Mutating a two-helix minibinder against a bacterial RNA polymerase sigma subunit

The binder covered a mostly helical surface near the C-terminal end of an RNA polymerase sigma subunit, where arginines surround a patch of aromatic and aliphatic side chains. All structures and effects on binding came from a computer model, not from measurements.

Target sequence: MSDEPDPLEAVYDELRRLAARRMASESAGHSLSPTALVHEAWARLAAGSVVWNDRNHFLRLAAVCMRRILVDHARRRGAAKRGGGTPGETLDDVAQPERSEELLALDEALGDMALERPDHARLVELRFFGGLSSDEAAQALGVSASTADRMWRYARGWLQIRIAGDITGDAGN

Starting binder: MSKSEKIKKEVIKYYNEKLEELYNKDEEGLLSDEEFDELAESFREEAEAIIKIYEEVEKEFEQ

The predicted pose of the binder on its target:
Amino acid sequence: MSDEPDPLEAVYDELRRLAARRMASESAGHSLSPTALVHEAWARLAAGSVVWNDRNHFLRLAAVCMRRILVDHARRRGAAKRGGGTPGETLDDVAQPERSEELLALDEALGDMALERPDHARLVELRFFGGLSSDEAAQALGVSASTADRMWRYARGWLQIRIAGDITGDAGN
Amino acid sequence: MSKSEKIKKEVIKYYNEKLEELYNKDEEGLLSDEEFDELAESFREEAEAIIKIYEEVEKEFEQ
């Protein structure tokens, strides 16, 4: 009998790859490592007895899990800042306060988008939170690459207008 | 809901309607990517400027 990779090990490796891509845009001092993100996302997927039918379904679930983890992490950092003021602040917290605020504003705006344009909200979730490329996100949604590009441009503009005045710096995502 | 929050919602609604018109043109192939991005950015800048003015006025009255 030939030795094959465990199907669950292959899924874990894919999740690790996605988490690494998502965290690659964060500063080196970020308190949530790619390994921590992968471990937490895997625990949520495994604990839910999640059954996925294909890779696209898995990618959508992974993006949802990573979004929840990243938003929860940003909330804890924001609460620590408000509750603690300056004492106990680390250099990393000072260096990145606007990124936490930007992430929370994005999450709130994305919830508003989902009420009117759920597929656009899913595209943002896949690309921004799930670490998917433009082509991977188009495949996961079942749309053409050109349709996904137009959806992405609209969604970015919509979210930026929705959160106008809520953030202090250039968001540069 | 405060007056500045009500105005913020109205401003966002207005510029989202403008963006939706732009999106319809983009789906019809009537815009380049650069044209879309430039107009969408101008909408964001205009919305931000209006919202900040009303928030500053309300902040001053609350102090």
């Amino acid at each position: 009998m030939s030795d094959e990779p465990d199907p669950l090990e292959a899924v874990y490796d894919e999740l690790r790859r996605l988490a690494a891509r998502r965290m690659a845009s964060e500063s080196a001092g970020h308190s949530l490592s790619p390994t921590a993100l992968v471990h937490e996302a895997w625990a949520r997927l495994a604990a839910g007895s999640v059954v996925w039918n294909d890779r696209n379904h898995f990618l959508r679930l992974a993006a949802v899990c990573m979004r929840r983890i990243l938003v929860d992490h940003a909330r804890r950092r924001g609460a620590a800042k408000r509750g603690g003021g300056t004492p106990g602040e680390t250099l990393d917290d000072v260096a990145q306060p606007e990124r936490s605020e930007e992430l929370l504003a994005l999450d709130e705006a994305l919830g508003d988008m989902a009420l009117e344009r759920p597929d656009h909200a899913r595209l943002v979730e896949l690309r921004f939170f799930g670490g998917l490329s433009s082509d991977e996100a188009a495949q996961a949604l079942g749309v053409s690459a050109s349709t996904a590009d137009r959806m992405w441009r609209y969604a970015r503009g919509w979210l930026q207008i929705r959160i106008a005045g809520d953030i202090t710096g250039d968001a540069g995502n | 809901m405060s007056k500045s929050e009500k105005i913020k919602k109205e401003v966002i609604k207005y510029y989202n309607e403008k963006l939706e018109e732009l999106y319809n043109k983009d789906e019809e192939g009537l815009l380049s990517d650069e044209e879309f991005d430039e107009l969408a950015e101008s909408f964001r800048e205009e919305a931000e400027a209006i919202i900040k003015i009303y928030e500053e006025v309300e902040k001053e009255f609350e102090q």

Below, residues numbered above 100 belong to the target, and all others to the 63-residue binder.

Round 1. The mutations were aspartate 33 to asparagine and lysine 52 to arginine. Asp33 had formed a salt bridge with Arg153, while Lys52 had no steady contact. The pair scored above the starting design and became the running best. Asn33 hydrogen-bonded to Arg153 and Arg52 stayed off the target, so a neutral polar group apparently sufficed at 33, though neither mutation was tested alone.

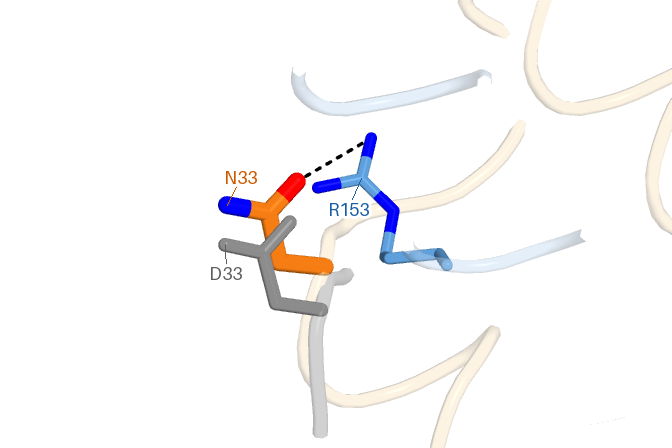
Aspartate 33 to asparagine beside Arg153, with the old side chain gray, the new one orange and target residues blue. These views use one predicted model apiece and draw its polar contacts as dashes; some don't hold up in repeat predictions, and the text doesn't count them.

Round 2. Phe36 lay against Arg153, and Asp37 paired with Arg156. Changing phenylalanine 36 to aspartate and aspartate 37 to glutamate gave a score far below the running best. No reliable pose emerged. Trading a packed ring for a small charged group is the likelier cause, since position 37 stayed acidic.

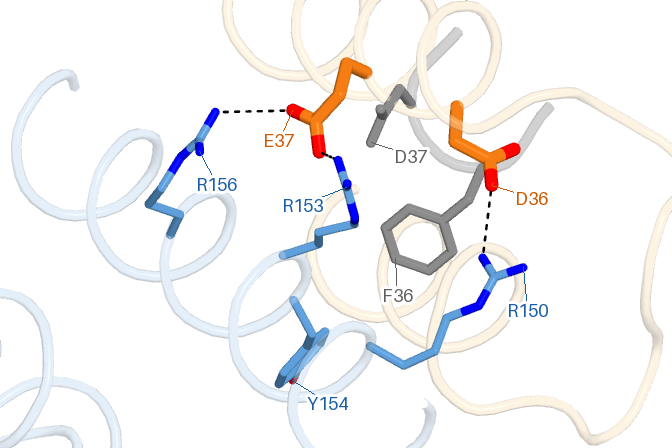
Phenylalanine 36 to aspartate and aspartate 37 to glutamate near Arg153, Tyr154 and Arg156.

Round 3. Glutamate 27 to methionine came with arginine 44 to leucine. Glu27 had only grazed Arg150, and Arg44 had hydrogen-bonded to Gln160. This design scored above the running best and replaced it. Met27 packed against Arg150, and Leu44 against Gln160 and Ile161. The added nonpolar contact probably outweighed the lost hydrogen bonding.

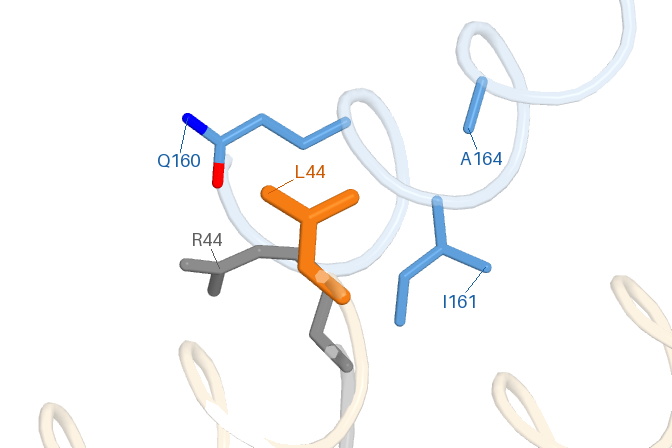
Arginine 44 to leucine, with Gln160, Ile161 and Ala164.

Round 4. The mutations were aspartate 26 to glutamate, asparagine 33 to glutamine, phenylalanine 43 to glutamate and leucine 44 to tyrosine. Asp26 had touched Arg150 and Arg153, Asn33 had bonded to Arg153, Phe43 had brushed Ile161, and Leu44 had contacted Gln160 and Ile161. The score fell below the running best. Tyr44 kept both partners, but positions 26 and 33 each lost a hydrogen bond and Glu43 lost touch with the target. Any of those losses could have contributed.

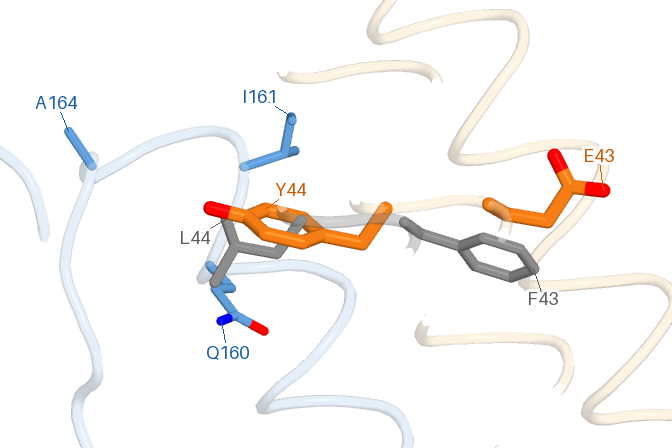
Leucine 44 to tyrosine and phenylalanine 43 to glutamate near Gln160, Ile161 and Ala164.

Round 5. This round combined methionine 1 to proline, asparagine 16 to leucine, glutamate 48 to arginine and phenylalanine 61 to leucine. Asn16 had rested on Trp158, Glu48 had skimmed Ala164, and the others had no steady contacts. Scoring above the running best, all four were carried forward. Only Leu16 gained a partner, adding Ile161 to Trp158, which makes better hydrophobic packing a plausible but unproven reason.

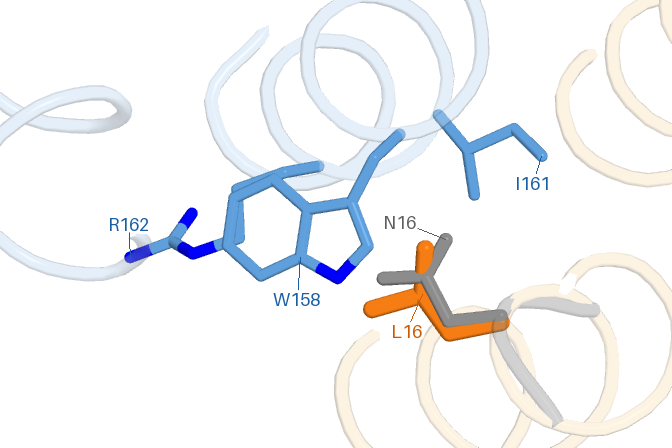
Asparagine 16 to leucine, with Trp158, Ile161 and Arg162.

Round 6. Leucine 16 to glutamate and tyrosine 23 to serine joined asparagine 33 to aspartate and arginine 48 to glutamate. Leu16, Asn33 and Arg48 sat as just described, while Tyr23 touched Arg117, His120, Arg150, Met151 and Tyr154, hydrogen-bonding to the histidine. The variant scored far below the running best. Ser23 retained only Tyr154, and Glu16 lost Ile161. New salt bridges to Arg162 and Arg153 seemingly could not replace that packing.

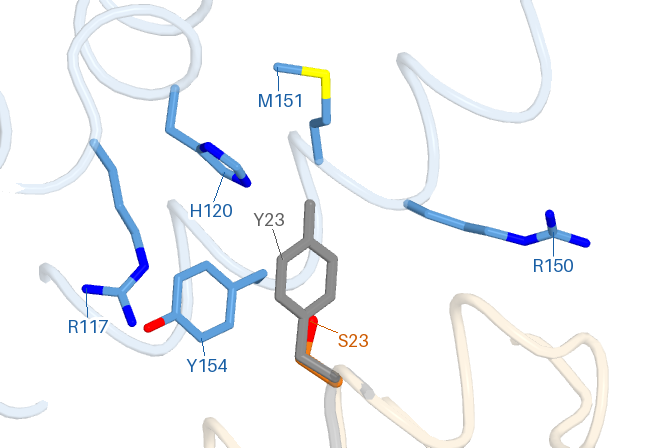
Tyrosine 23 to serine amid Arg117, His120, Arg150, Met151 and Tyr154.

Round 7. Glutamate 17 to serine altered a position away from the target, and glutamate 20 to aspartate shortened the salt-bridge partner of Arg117. The score was level with the running best, which stayed. Asp20 kept the bridge and added a hydrogen bond to Tyr154, without evident benefit.

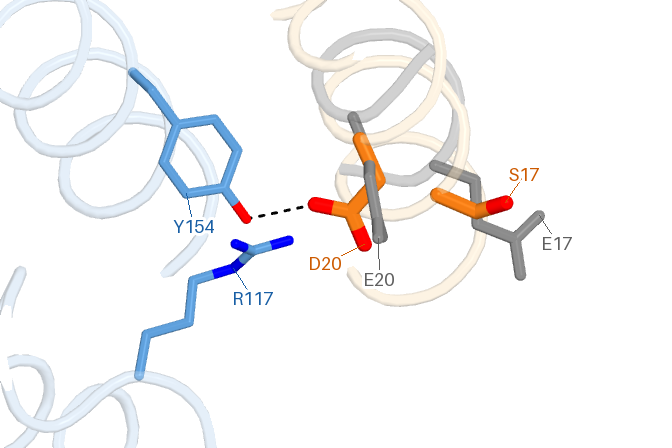
Glutamate 20 to aspartate and glutamate 17 to serine, with Arg117 and Tyr154.

Round 8. Glutamate 10 to alanine and tyrosine 14 to glutamate replaced residues with no steady target contact. The score hardly moved, and the running best stood. Neither replacement engaged the target, which probably explains the tolerance.

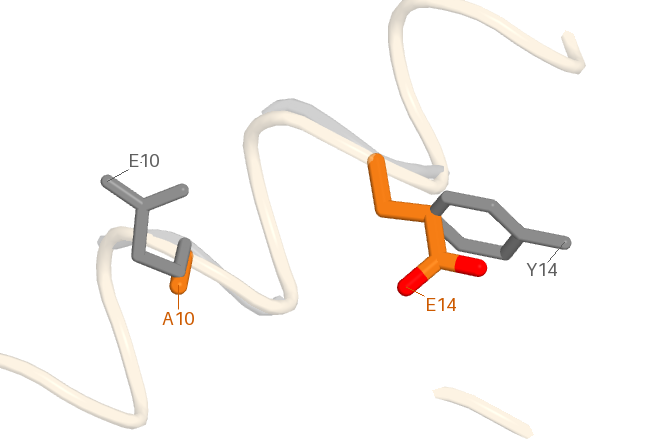
Glutamate 10 to alanine and tyrosine 14 to glutamate, with no target residue close enough to draw.

Round 9. The mutations were tyrosine 15 to valine, methionine 27 to tryptophan, phenylalanine 36 to tyrosine and aspartate 37 to tyrosine. The old residues had touched, in turn, Ile161, Arg150, both Arg153 and Tyr154, and Arg156. Together the changes scored far below the running best. The model could not place the binder with confidence, so lost packing, crowding and the removed salt bridge all remain possible causes.

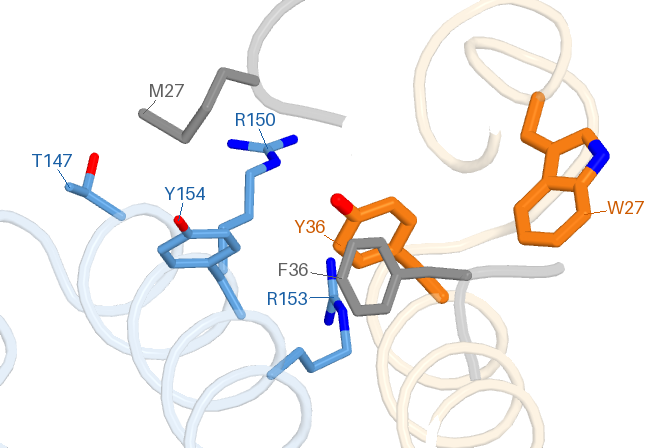
Phenylalanine 36 to tyrosine and methionine 27 to tryptophan, overlaid on the earlier pose near Arg150, Arg153 and Tyr154.

Round 10. Glutamate 20 to aspartate was paired with aspartate 26 to leucine. Glu20 had bridged to Arg117, while Asp26 had a salt bridge to Arg153 and a backbone hydrogen bond to Arg150. The result scored about even with the running best and was not kept. Leu26 lost both polar links but still packed against Arg150. Asp37 picked up a bridge to Arg153, perhaps compensating.

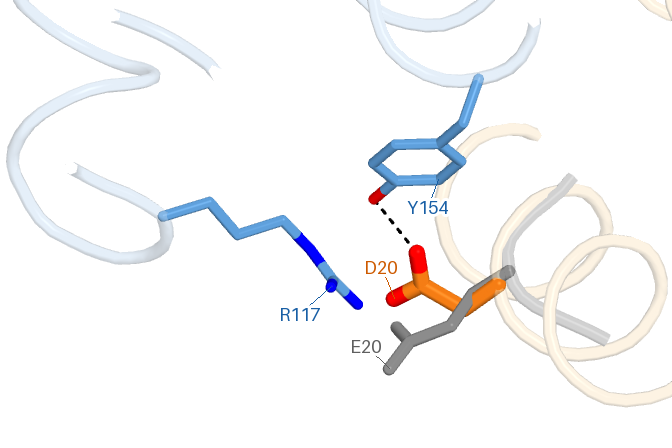
Glutamate 20 to aspartate, with Arg117 and Tyr154.

Round 11. Serine 2 to threonine, at a loop position clear of the target, accompanied glutamate 20 to aspartate opposite Arg117. The score matched the running best, which remained. Asp20 again reached Arg117 and Tyr154, suggesting that either acid served.

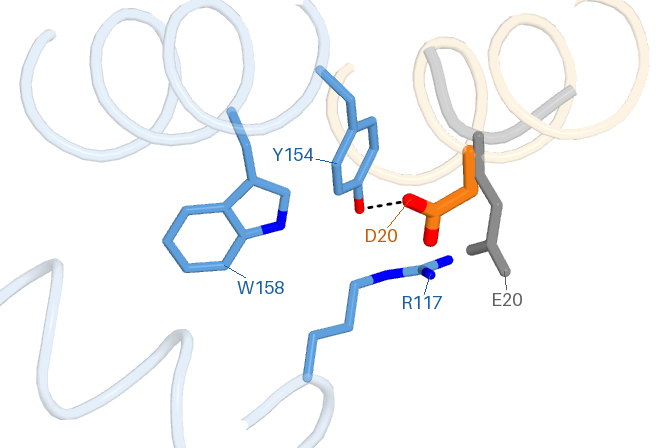
Glutamate 20 to aspartate near Arg117, Tyr154 and Trp158.

Round 12. Tyrosine 23 to glutamine removed the ring lying between His120 and Tyr154, and isoleucine 51 to leucine changed the residue against Ala164. This pair scored below the running best. Leu51 kept its contact. Gln23 hydrogen-bonded to Arg117 and His120 but lost Arg150 and Met151, so polar bonds seemed an incomplete substitute for the ring.

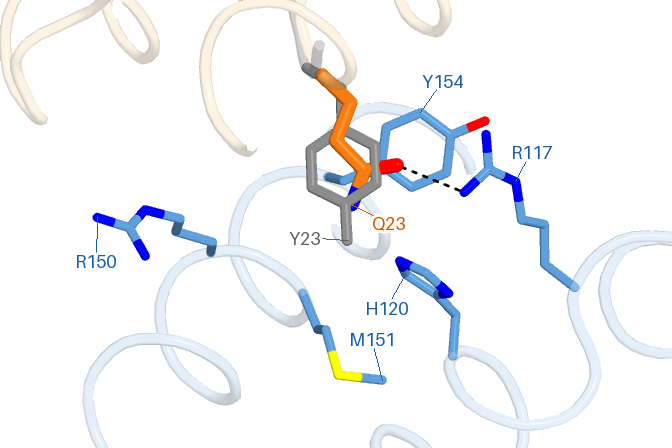
Tyrosine 23 to glutamine, with Arg117, His120, Arg150, Met151 and Tyr154.

Round 13. Glutamate 20 to aspartate, facing Arg117, was tried with valine 57 to isoleucine, outside the interface. No real difference in score appeared, and neither was kept. The salt bridge survived, and Ile57 found no partner.

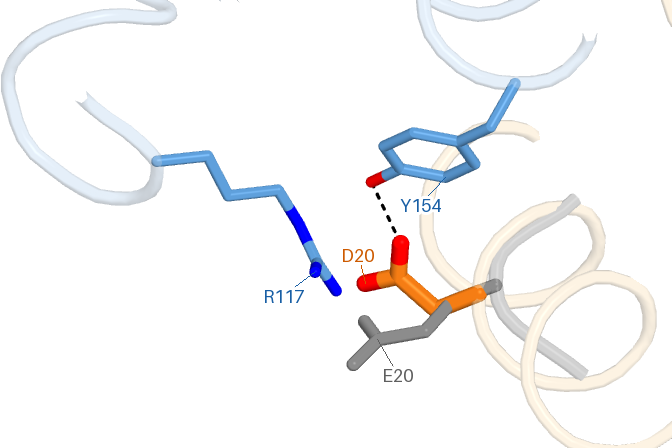
Glutamate 20 to aspartate beside Arg117 and Tyr154.

Round 14. Lysine 8 to asparagine and glutamate 55 to tyrosine replaced residues that just reached Gly165 and Thr168, respectively. The variant scored on a par with the running best without displacing it. Asn8 hydrogen-bonded to the Gly165 backbone and Tyr55 met Gly169, but these peripheral contacts apparently added little.

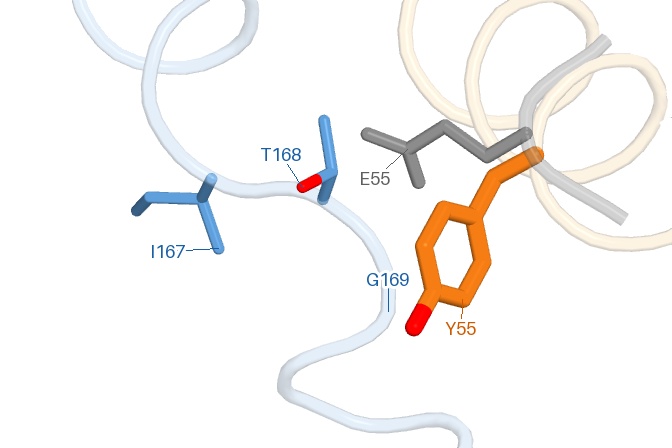
Glutamate 55 to tyrosine near Ile167, Thr168 and Gly169.

Round 15. Glutamate 10 to alanine, away from the target, came with leucine 44 to tyrosine, against Gln160 and Ile161. The score was essentially unchanged, as was the running best. Tyr44 held both contacts and added Ala164. The site evidently had room for a ring, which points to the other mutations in round 4.

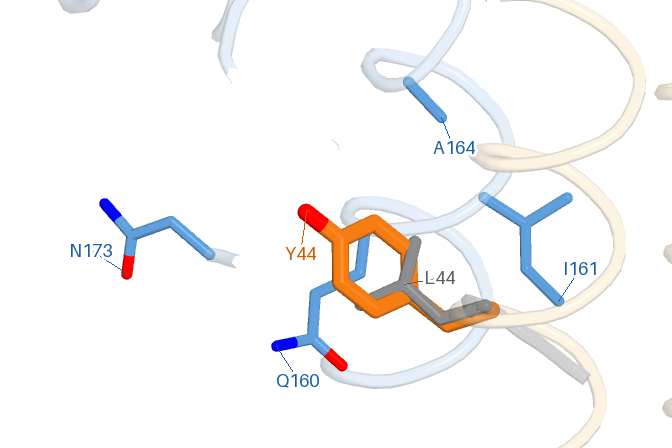
Leucine 44 to tyrosine, with Gln160, Ile161 and Ala164.

Round 16. Tyr15 packed against Ile161, and Leu19 against Tyr154, Gly157, Trp158 and Ile161. With tyrosine 15 to leucine and leucine 19 to phenylalanine, the score dropped far below the running best. Leu15 hardly reached Ile161, and although Phe19 kept all four neighbors, the binder shifted. The larger ring may have pushed it aside, or Tyr15 may have been needed to seat it.

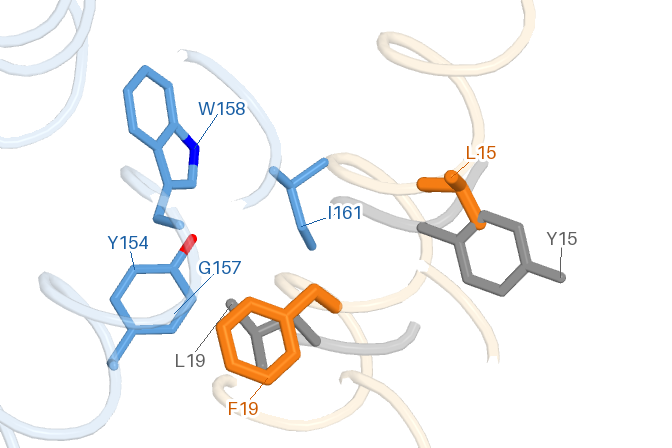
Tyrosine 15 to leucine and leucine 19 to phenylalanine, with Tyr154, Gly157, Trp158 and Ile161.

Round 17. The mutations were isoleucine 12 to leucine and aspartate 26 to asparagine. Ile12 had touched Ile161 and Arg162, and Asp26 had engaged Arg150 and Arg153. They scored about the same as the running best and were left behind. Leu12 kept only Ile161 and Asn26 only Arg150. Asp37 again bridged to Arg153, so the charge at 26 looked dispensable.

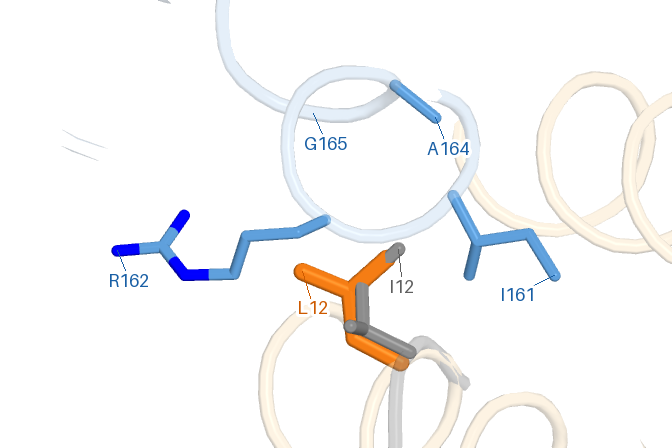
Isoleucine 12 to leucine near Ile161 and Arg162.

Round 18. Glutamate 20 to asparagine neutralized the partner of Arg117, while tyrosine 23 to leucine replaced the ring bonded to His120. Far below the running best was where this pair scored. Asn20 hydrogen-bonded to Arg117 and Tyr154, Leu23 touched only Tyr154, and Asp26 lost its polar links. Hydrophobicity alone seemed insufficient at 23, though the missing salt bridge at 20 may also have mattered.

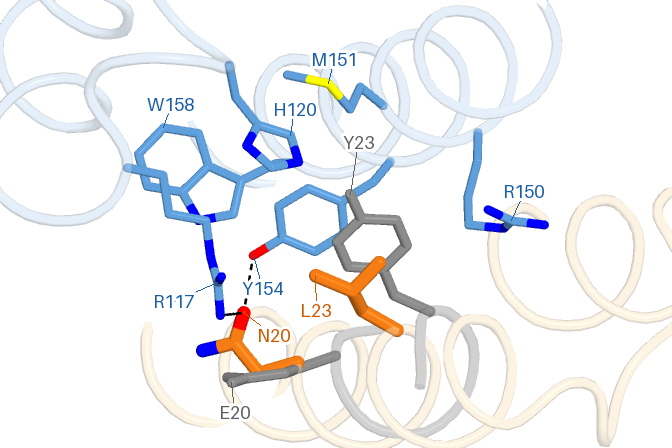
Tyrosine 23 to leucine and glutamate 20 to asparagine, with Arg117, His120, Arg150, Met151 and Tyr154.

The overall best was the round 5 design, carrying the mutations of rounds 1, 3 and 5. It scored far above the start, with a confidently predicted interface.

Final binder: PSKSEKIKKEVIKYYLEKLEELYNKDMEGLLSNEEFDELAESFLEEARAIIRIYEEVEKELEQ

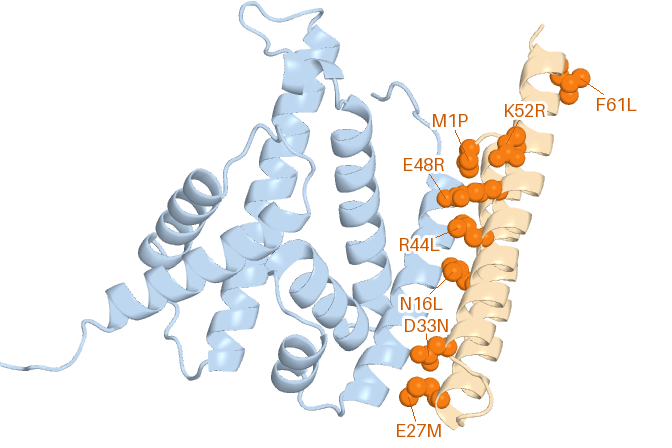
The final complex, with the target pale blue, the binder pale orange and side chains that differ from the start as orange spheres.

For this target, the predictions favor a nonpolar core of Tyr15, Leu16 and Leu19 over Trp158 and Ile161, flanked by Ile12 or leucine and by leucine or tyrosine at 44. They favor tyrosine at 23, spanning His120, Arg150, Met151 and Tyr154. Against the arginines, they favor an acid at 20 for Arg117, Met27 on Arg150, Asn33 and Phe36 on Arg153, and Asp37 for Arg156, while position 26 need not be charged.

Because mutations always came in groups, the warnings are inferences: avoid smaller side chains at 15 and 23, extra bulk at 19, and acids in place of the hydrophobic residues at 16, 36 and 43. Despite the target's many arginines, the model generally favored close packing over additional salt bridges.